# Reshaping a minibinder against the protease production enhancer protein

A leucine juts from a helix of the protease production enhancer protein of Alphaproteobacteria, and every helix of our 67-residue starting minibinder leans against it. Around it lie more nonpolar side chains and a rim of charged ones.

Target: MTAFLIVDDHPLFREALQSAIHRDYPDAVIEEAGSIDLAHEKLASGLDVDLALVDLSMPDTQGFDGLLRLRTAFPRLPLAVVSAMEDPRIVREALTYGIAGFIPKSSRREELGKAIGDIMAGLVYVPEGIEAAEPADQTRTDLVTKLKTLTPQQMRVLQMLRQGLLNKQIAYELGVGETTVKAHVSEILRKLGVYSRTQAVIEAGRIDFSEVLGEDAKA

Starting binder: SRRRRNRRLRRKIPKLMVILEKLVEESGDPKLKRVFEKFKKEAPTIPPEIAEFRTEDTVNFLRNIQQ

Here is the predicted structure of the unmutated complex.
Amino acid sequence: MTAFLIVDDHPLFREALQSAIHRDYPDAVIEEAGSIDLAHEKLASGLDVDLALVDLSMPDTQGFDGLLRLRTAFPRLPLAVVSAMEDPRIVREALTYGIAGFIPKSSRREELGKAIGDIMAGLVYVPEGIEAAEPADQTRTDLVTKLKTLTPQQMRVLQMLRQGLLNKQIAYELGVGETTVKAHVSEILRKLGVYSRTQAVIEAGRIDFSEVLGEDAKA
Amino acid sequence: SRRRRNRRLRRKIPKLMVILEKLVEESGDPKLKRVFEKFKKEAPTIPPEIAEFRTEDTVNFLRNIQQ
């Protein structure tokens, strides 16, 4: 069963967004938090959701501070921004923090459905017309070195993450529990020096895994 | 000035509220309607800048989602 957390201080907007999500995910469990502090409290208490949808325009936060607190405290939780701020510079900066997507509040029905669907499939959603910022190319060599430290099982998990599979789907493919998959993802993030699965997917998307895996992958 | 801004917001918010009410009715979602009625009742008690922002923000979202 799919579960979402909506973090936004406006109850009417939260309900409108929940209604829109239920059109494509009618059985989804939707949890709510009216502030970053409340979201943090719920997540720290063990709330298990597949995606958090976080508003940037809350009065008790400044800029990206609230988003970063959640990203840092819960590195395995995919975060997507839902915001009225459509300035490409704001979108590109948000993406540097390793979020799963940026969803404009101006999105049409089809765009919202596609955005959530893409994010749930493990892709990073970016509004049309926004180019992702180019990462520092100097880290490409460092990334290949880090990828070689992954165990064969960790590499399989990373490839599934890159293919867009969610932890539940990876668990199914590997015949293990989600907790085991979450542990693999956590260790992959540590070894790659990234803060989120979204960032890991972005960074790994620049590397041809056949170059890293070689004959070992075929054995 | 503050007086001009407050006068403008006092005129703008009711117009936005009418639009929002229509969009909520068009949604056909009874829970959304209940939450909207609570917001409509409470909106005069919050700062006008916040009321305007929240109303307009939700209008824009619903208008785009319901196309």
């Amino acid at each position: 069963m799919t579960a979402f957390l909506i973090v936004d201080d406006h109850p009417l907007f939260r309900e409108a967004l929940q209604s829109a999500i239920h059109r494509d995910y009618p059985d989804a469990v939707i949890e709510e938090a009216g502030s970053i502090d409340l979201a943090h409290e719920k997540l720290a208490s063990g709330l298990d959701v597949d995606l958090a949808l976080v508003d940037l325009s809350m009065p008790d936060t400044q800029g990206f501070d609230g988003l970063l607190r959640l990203r840092t405290a819960f590195p395995r939780l995919p975060l997507a921004v839902v915001s009225a701020m459509e300035d490409p510079r704001i979108v590109r900066e948000a993406l540097t923090y390793g979020i799963a997507g940026f969803i404009p509040k101006s999105s049409r029905r089809e765009e919202l459905g596609k955005a959530i669907g893409d994010i749930m499939a493990g892709l990073v959603y970016v509004p049309e017309g926004i180019e992702a910022a180019e990462p520092a190319d100097q880290t490409r060599t460092d990334l290949v070195t880090k990828l070689k430290t992954l165990t064969p099982q960790q590499m399989r998990v990373l490839q599934m993450l890159r293919q867009g599979l969610l932890n539940k789907q990876i668990a199914y493919e590997l015949g293990v529990g989600e907790t085991t998959v979450k542990a693999h993802v956590s260790e992959i993030l540590r070894k790659l020096g990234v803060y989120s699965r979204t960032q890991a997917v972005i960074e790994a998307g620049r590397i041809d895994f056949s170059e890293v895996l070689g004959e070992d992958a075929k054995a | 000035s503050r007086r001009r801004r407050n006068r403008r917001l006092r005129r703008k918010i009711p117009k936005l509220m009418v639009i929002l009410e229509k969009l909520v009715e068009e949604s056909g979602d009874p829970k959304l309607k209940r939450v909207f009625e609570k917001f409509k009742k409470e909106a005069p008690t919050i700062p006008p800048e916040i009321a305007e922002f929240r109303t307009e923000d939700t209008v824009n979202f619903l208008r785009n989602i319901q196309q």

In each round, a script applies swaps to the best binder so far, the incumbent. All structures and binding outcomes here are computed predictions, not measurements.

Round 1. Would the Leu32Lys/Arg54Met/Asn60Thr/Leu62Ala variant lose its grip on the target? Prediction: Yes, its grip would loosen sharply. In the starting binder, Leu32 and Leu62 cover target Ala16, and Arg54 forms a salt bridge with target Asp9. The variant has no reliable placement. Adding charge and removing bulk at a nonpolar patch may hurt, but no single swap can be blamed.

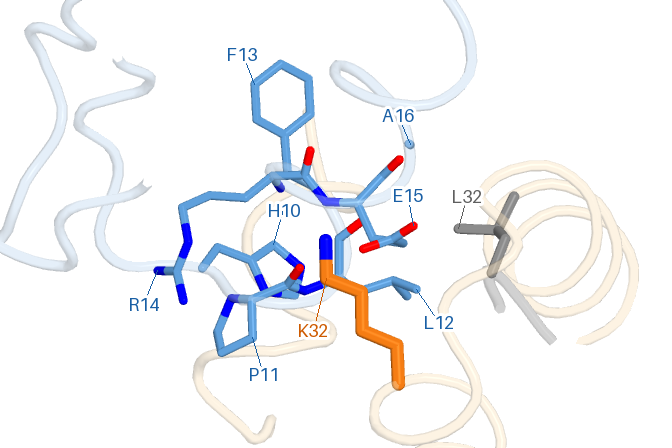
Leu32Lys overlaid on the earlier pose near target Glu15 and Ala16, with the old side chain gray, the new one orange and target residues blue. In every panel, a dashed line is a polar contact in that particular model; the discussion ignores those that don't recur across predictions.

Round 2. Does Leu20Ile/Val35Tyr make this a weaker binder? Prediction: Yes, a far weaker one. Binder Leu20 and Val35 both rest against that jutting leucine, target Leu12, and after the swaps no convincing complex emerges. A tyrosine ring may be too large for the space valine occupies.

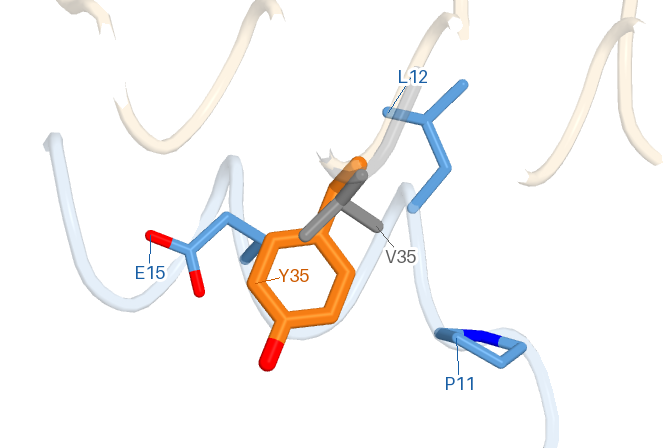
Val35Tyr beside target Pro11, Leu12 and Glu15.

Round 3. What's the binding verdict on Val35Ala/Ile65Val? Prediction: Favorable, with stronger binding expected. Binder Ala35 still meets target Leu12 and Glu15. Binder Val65 keeps target Ala20, gives up Leu112 and gains a backbone hydrogen bond to Arg23, while binder Lys31 loses its salt bridge to target Glu15. Smaller side chains perhaps let the helices seat more comfortably. Both swaps carry forward.

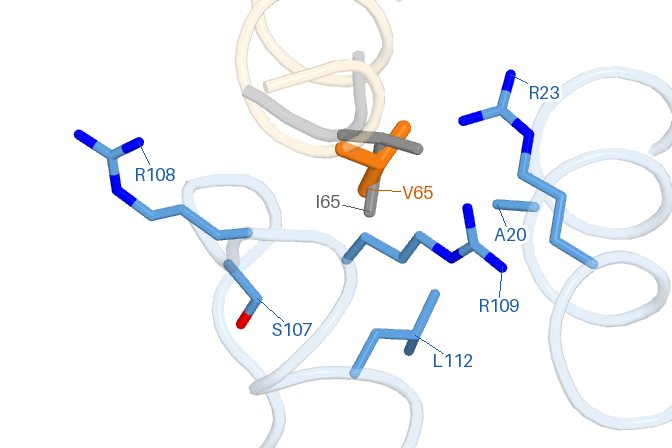
Ile65Val among target Ala20, Arg23, Arg109 and Leu112.

Round 4. Does Leu32Met/Phe36Tyr undermine what the incumbent does well? Prediction: Yes, it undermines binding. Binder Met32 touches target Glu15 and Ala16 as leucine did, and Tyr36 presses on target Leu12, which phenylalanine only grazed. Other contacts appear too, although binder Asp29 loses its hydrogen bond to target Ser19. This mixed picture does not clearly explain the decline.

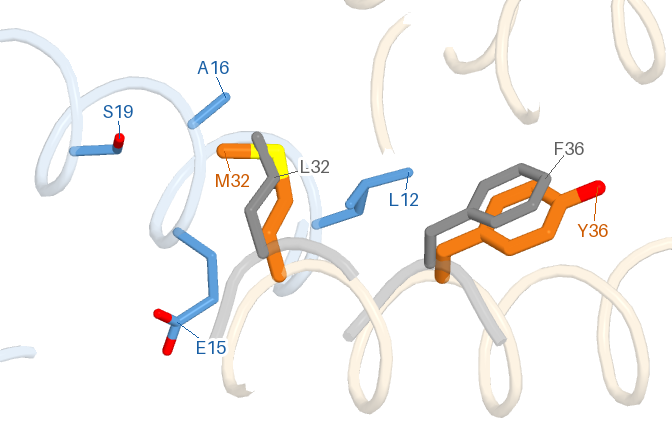
Leu32Met/Phe36Tyr with target Leu12, Glu15, Ala16 and Ser19.

Round 5. Does Leu32Val/Phe39Tyr/Asp57Thr/Arg63Gln tend to improve or spoil binding? Prediction: It tends to improve it. Binder Val32 keeps target Glu15 but leaves Ala16, while Tyr39 reaches target His10 as well as Leu12. Binder Thr57 stays against target Lys105, giving up a salt bridge there but escaping the like charge of target Asp55. Binder position 63 makes no lasting contact either way. Elsewhere, binder Thr58 gains a hydrogen bond to target His10, and Phe53 meets target Ala84. Broader packing and less repulsion may both help. All four swaps join the incumbent.

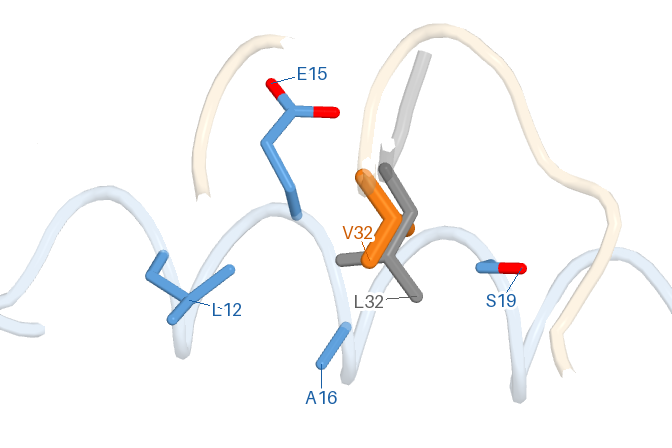
Leu32Val near target Leu12, Glu15, Ala16 and Ser19.

Round 6. Is Thr45Lys/Ile46Met a stronger or weaker binder than the incumbent? Prediction: Neither, about on par. These positions, where the binder's second helix runs into a loop, do not steadily engage the target before or after, which probably explains the tie. The incumbent stays.

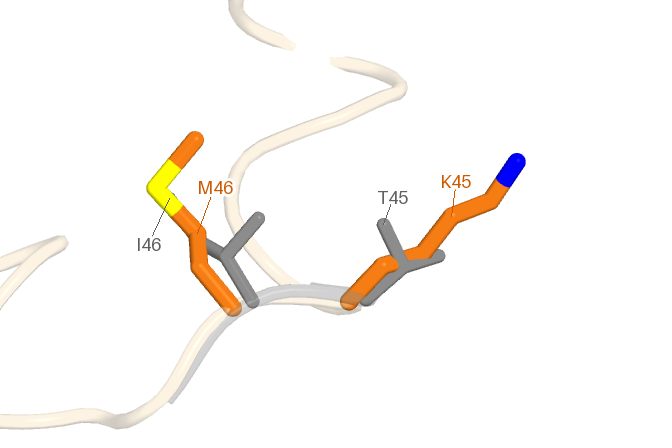
Thr45Lys/Ile46Met, with no target residue close enough to draw.

Round 7. Would Lys31Arg/Phe61Val loosen the binder's grip? Prediction: Yes, greatly. Binder Phe61 fills a pocket lined by target Phe13, Ala16, Leu17, Ala20, Lys105 and Leu112. Valine no longer reaches Ala20, Lys105 or Leu112, and binder Asn64 loses its hydrogen bonds to the backbone of target Ser106 and Arg109. Binder position 31 only skims the target, so an underfilled pocket is the likelier cause.

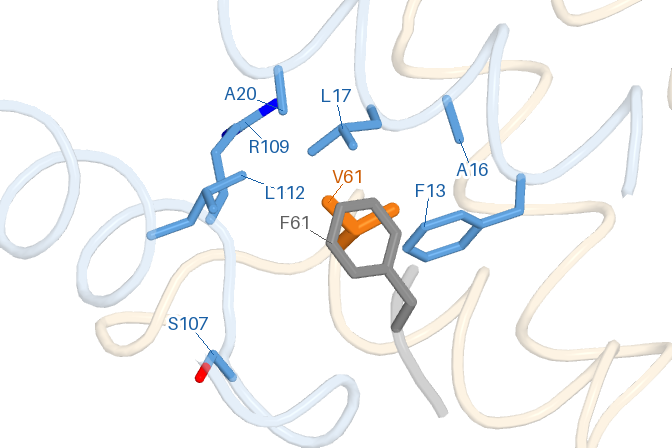
Phe61Val with target Phe13, Ala16, Leu17, Ala20 and Leu112.

Round 8. Is the binder weaker with Lys31Gln/Phe61Leu? Prediction: Yes, much weaker. Binder Gln31 stays peripheral. Leu61 reaches target Ala20 but misses Lys105 and Leu112, and the hydrogen bond from binder Asp29 to target Ser19 disappears. Being nonpolar is apparently not enough here: the pocket seems to need the reach of a ring.

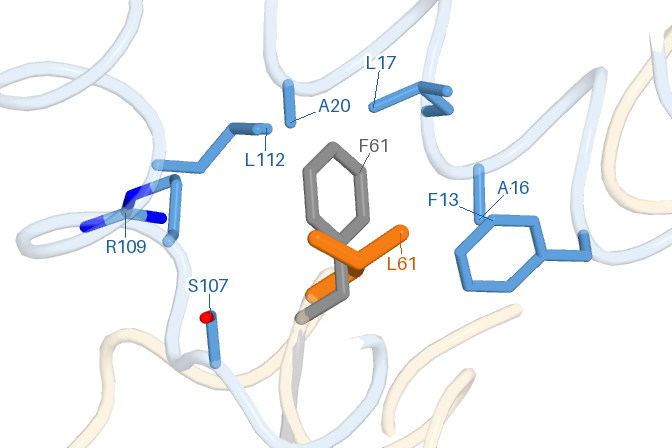
Phe61Leu near target Phe13, Leu17, Ala20 and Leu112, with the old binder overlaid on the new pose.

Round 9. What's the verdict on Lys31His/Val65Asp? Prediction: Unfavorable, with far weaker binding expected. Binder His31 brushes target Glu15 as lysine did. Binder Asp65 gains a salt bridge with target Arg23 and stays on Ala20, but loses its packing against Arg109. Pulling a carboxylate out of water onto a nonpolar surface may cost more than the bridge repays.

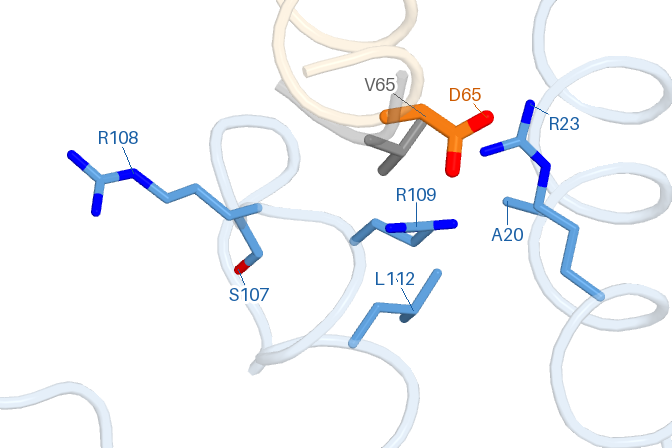
Val65Asp beside target Ala20, Arg23 and Arg109.

Round 10. Does Arg54His/Thr57Trp/Thr58Tyr/Asn64Gly undermine the incumbent's strengths? Prediction: Yes, severely. The original residues tie the binder's third helix to target Asp9, His10, Lys105 and Ser106, and the variant finds no dependable docking position. Large rings replacing threonines could crowd the interface, and glycine could fray the helix.

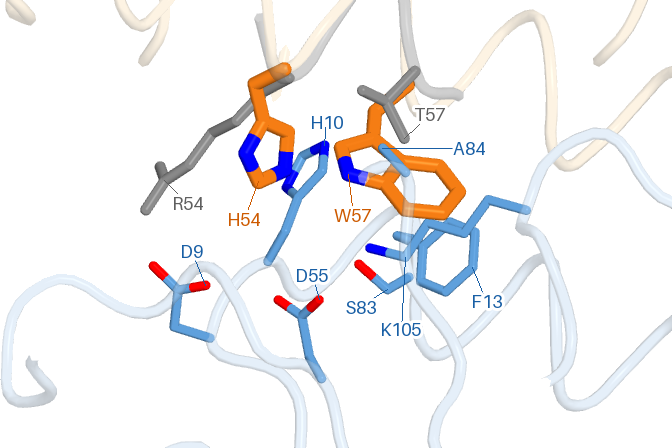
Arg54His/Thr57Trp overlaid on the earlier pose near target Asp9, His10, Ala84 and Lys105.

Round 11. Is Lys31His/Val32Thr/Phe36Met/Asn64Asp likely to improve binding or spoil it? Prediction: It spoils it badly. In the incumbent, Val32 lies against target Glu15, Phe36 against Leu12, and Asn64 hydrogen-bonds to the backbone of target Ser106. The variant's contacts are too uncertain to read. One suspect is aspartate, whose side chain cannot donate a hydrogen bond as asparagine's can.

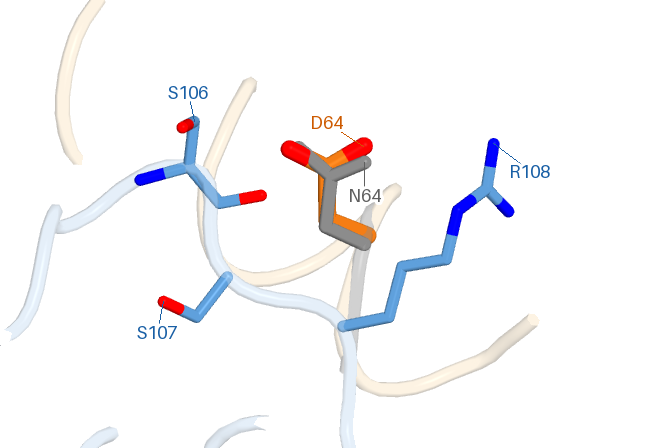
Asn64Asp alongside target Ser106, Ser107 and Arg108.

Round 12. Does Val32Tyr/Thr57Tyr/Asn64Asp/Val65Phe bind more strongly or more weakly than the incumbent? Prediction: Far more weakly. Compact side chains facing target Glu15, Lys105 and Ala20 all become aromatic, binder Asn64 again loses its amide, and no credible bound arrangement remains. Crowding is plausible, though the effects cannot be separated.

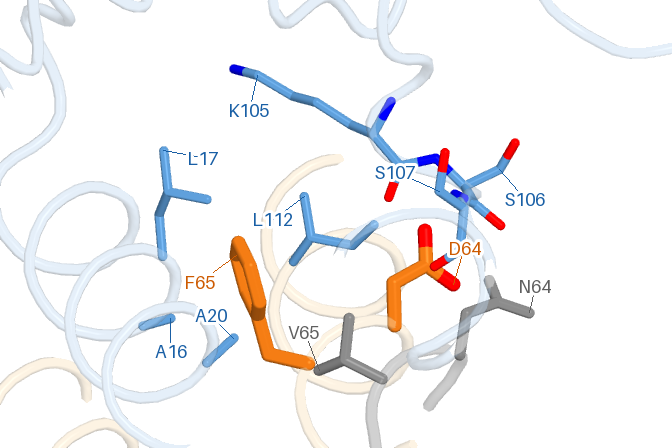
Asn64Asp/Val65Phe overlaid on the earlier pose near target Ala20, Ser106 and Leu112.

Round 13. Would a Leu20Phe/Phe61Asn variant lose its hold? Prediction: Yes, its hold would slacken drastically. Binder Leu20, which sits against target Leu12, grows bulkier, while the pocket-filling Phe61 becomes small and polar. The resulting placement cannot be trusted. Losing the ring is a likely cause, consistent with the valine and leucine variants.

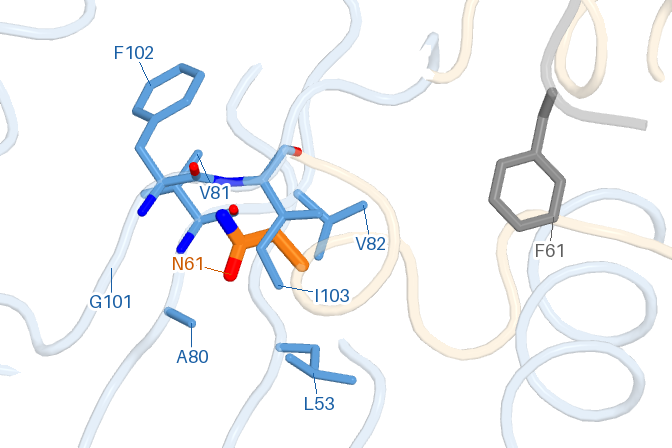
Phe61Asn with target Leu53, Val81, Val82 and Phe102.

Round 14. Does Val32Leu/Ala35Val/Tyr39Phe/Arg54Tyr make for a weaker binder? Prediction: Yes, weaker by far. Three swaps restore starting residues, and Phe39 loses touch with target His10. Binder Tyr54 trades the salt bridge with target Asp9 for a hydrogen bond, while Lys31 regains its bridge to target Glu15. Undoing parts of the earlier gains may be responsible, though the bulky tyrosine could contribute.

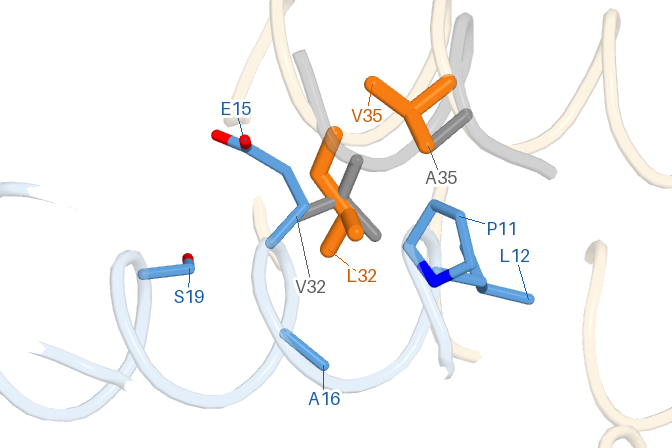
Val32Leu/Ala35Val facing target Leu12, Glu15 and Ala16.

Round 15. What's the binding verdict on Ile50Leu/Arg54His? Prediction: Indifferent, with no real change. Binder position 50 has no stable target contact in either form. His54 stays against target His10 and hydrogen-bonds to Asp9, which seems an adequate substitute for arginine's salt bridge. Neither swap is kept.

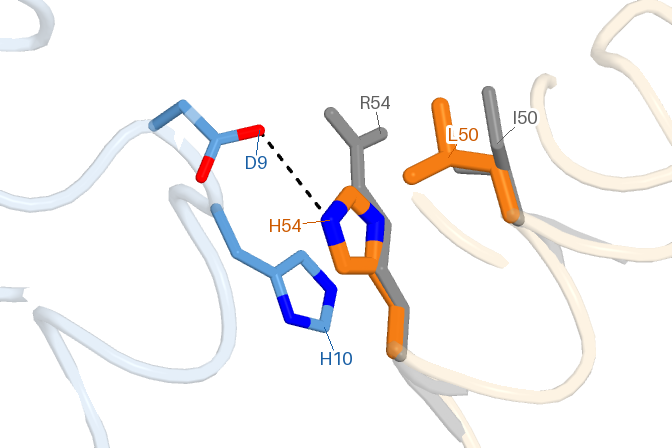
Ile50Leu/Arg54His with target Asp9 and His10.

Round 16. Does Pro14Ala/Arg54His undercut the incumbent? Prediction: No, it keeps pace. Binder position 14 lies off the interface, and His54 again engages target Asp9 and His10. This second tie suggests that histidine was not the main trouble in round 10. The incumbent stays.

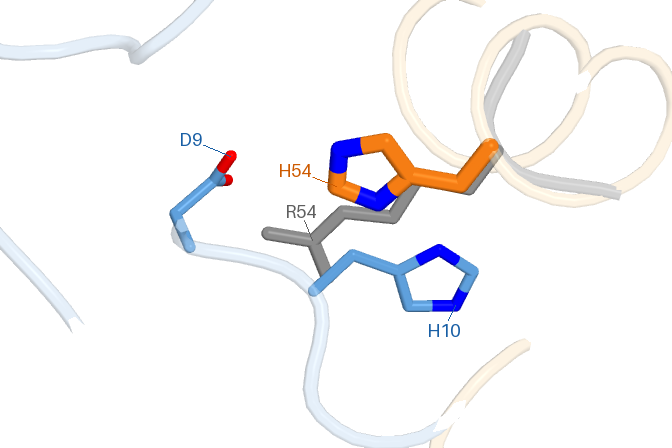
Arg54His next to target Asp9 and His10.

The best design overall comes from round 5. It carries Leu32Val/Val35Ala/Phe39Tyr/Asp57Thr/Arg63Gln/Ile65Val, has a confidently modelled interface, and is predicted to bind far better than the start.

Final binder: SRRRRNRRLRRKIPKLMVILEKLVEESGDPKVKRAFEKYKKEAPTIPPEIAEFRTETTVNFLQNVQQ

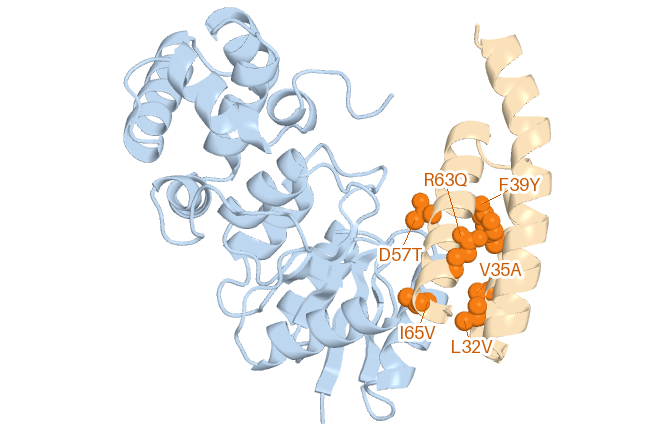
The final complex, with the target pale blue, the binder pale orange and side chains that differ from the start as orange spheres.

What does this target want? On the binder's third helix, the predictions favor phenylalanine at 61 to span the nonpolar pocket, asparagine at 64 to bond with the target's loop backbone, and a compact nonpolar valine at 65. Threonines suit 57 and 58, and either arginine or histidine at 54 serves target Asp9 and His10. Around target Leu12 and Glu15, they favor small binder residues at 32 and 35, framed by Leu20, Phe36 and Tyr39.

They disfavor shrinking binder position 61, putting aspartate at 64 or 65, and placing large rings at 32, 35, 57, 58 or 65. Because the swaps always come in groups, each preference is an inference. Across the rounds, a snug fit appears to matter more to predicted binding than an extra salt bridge.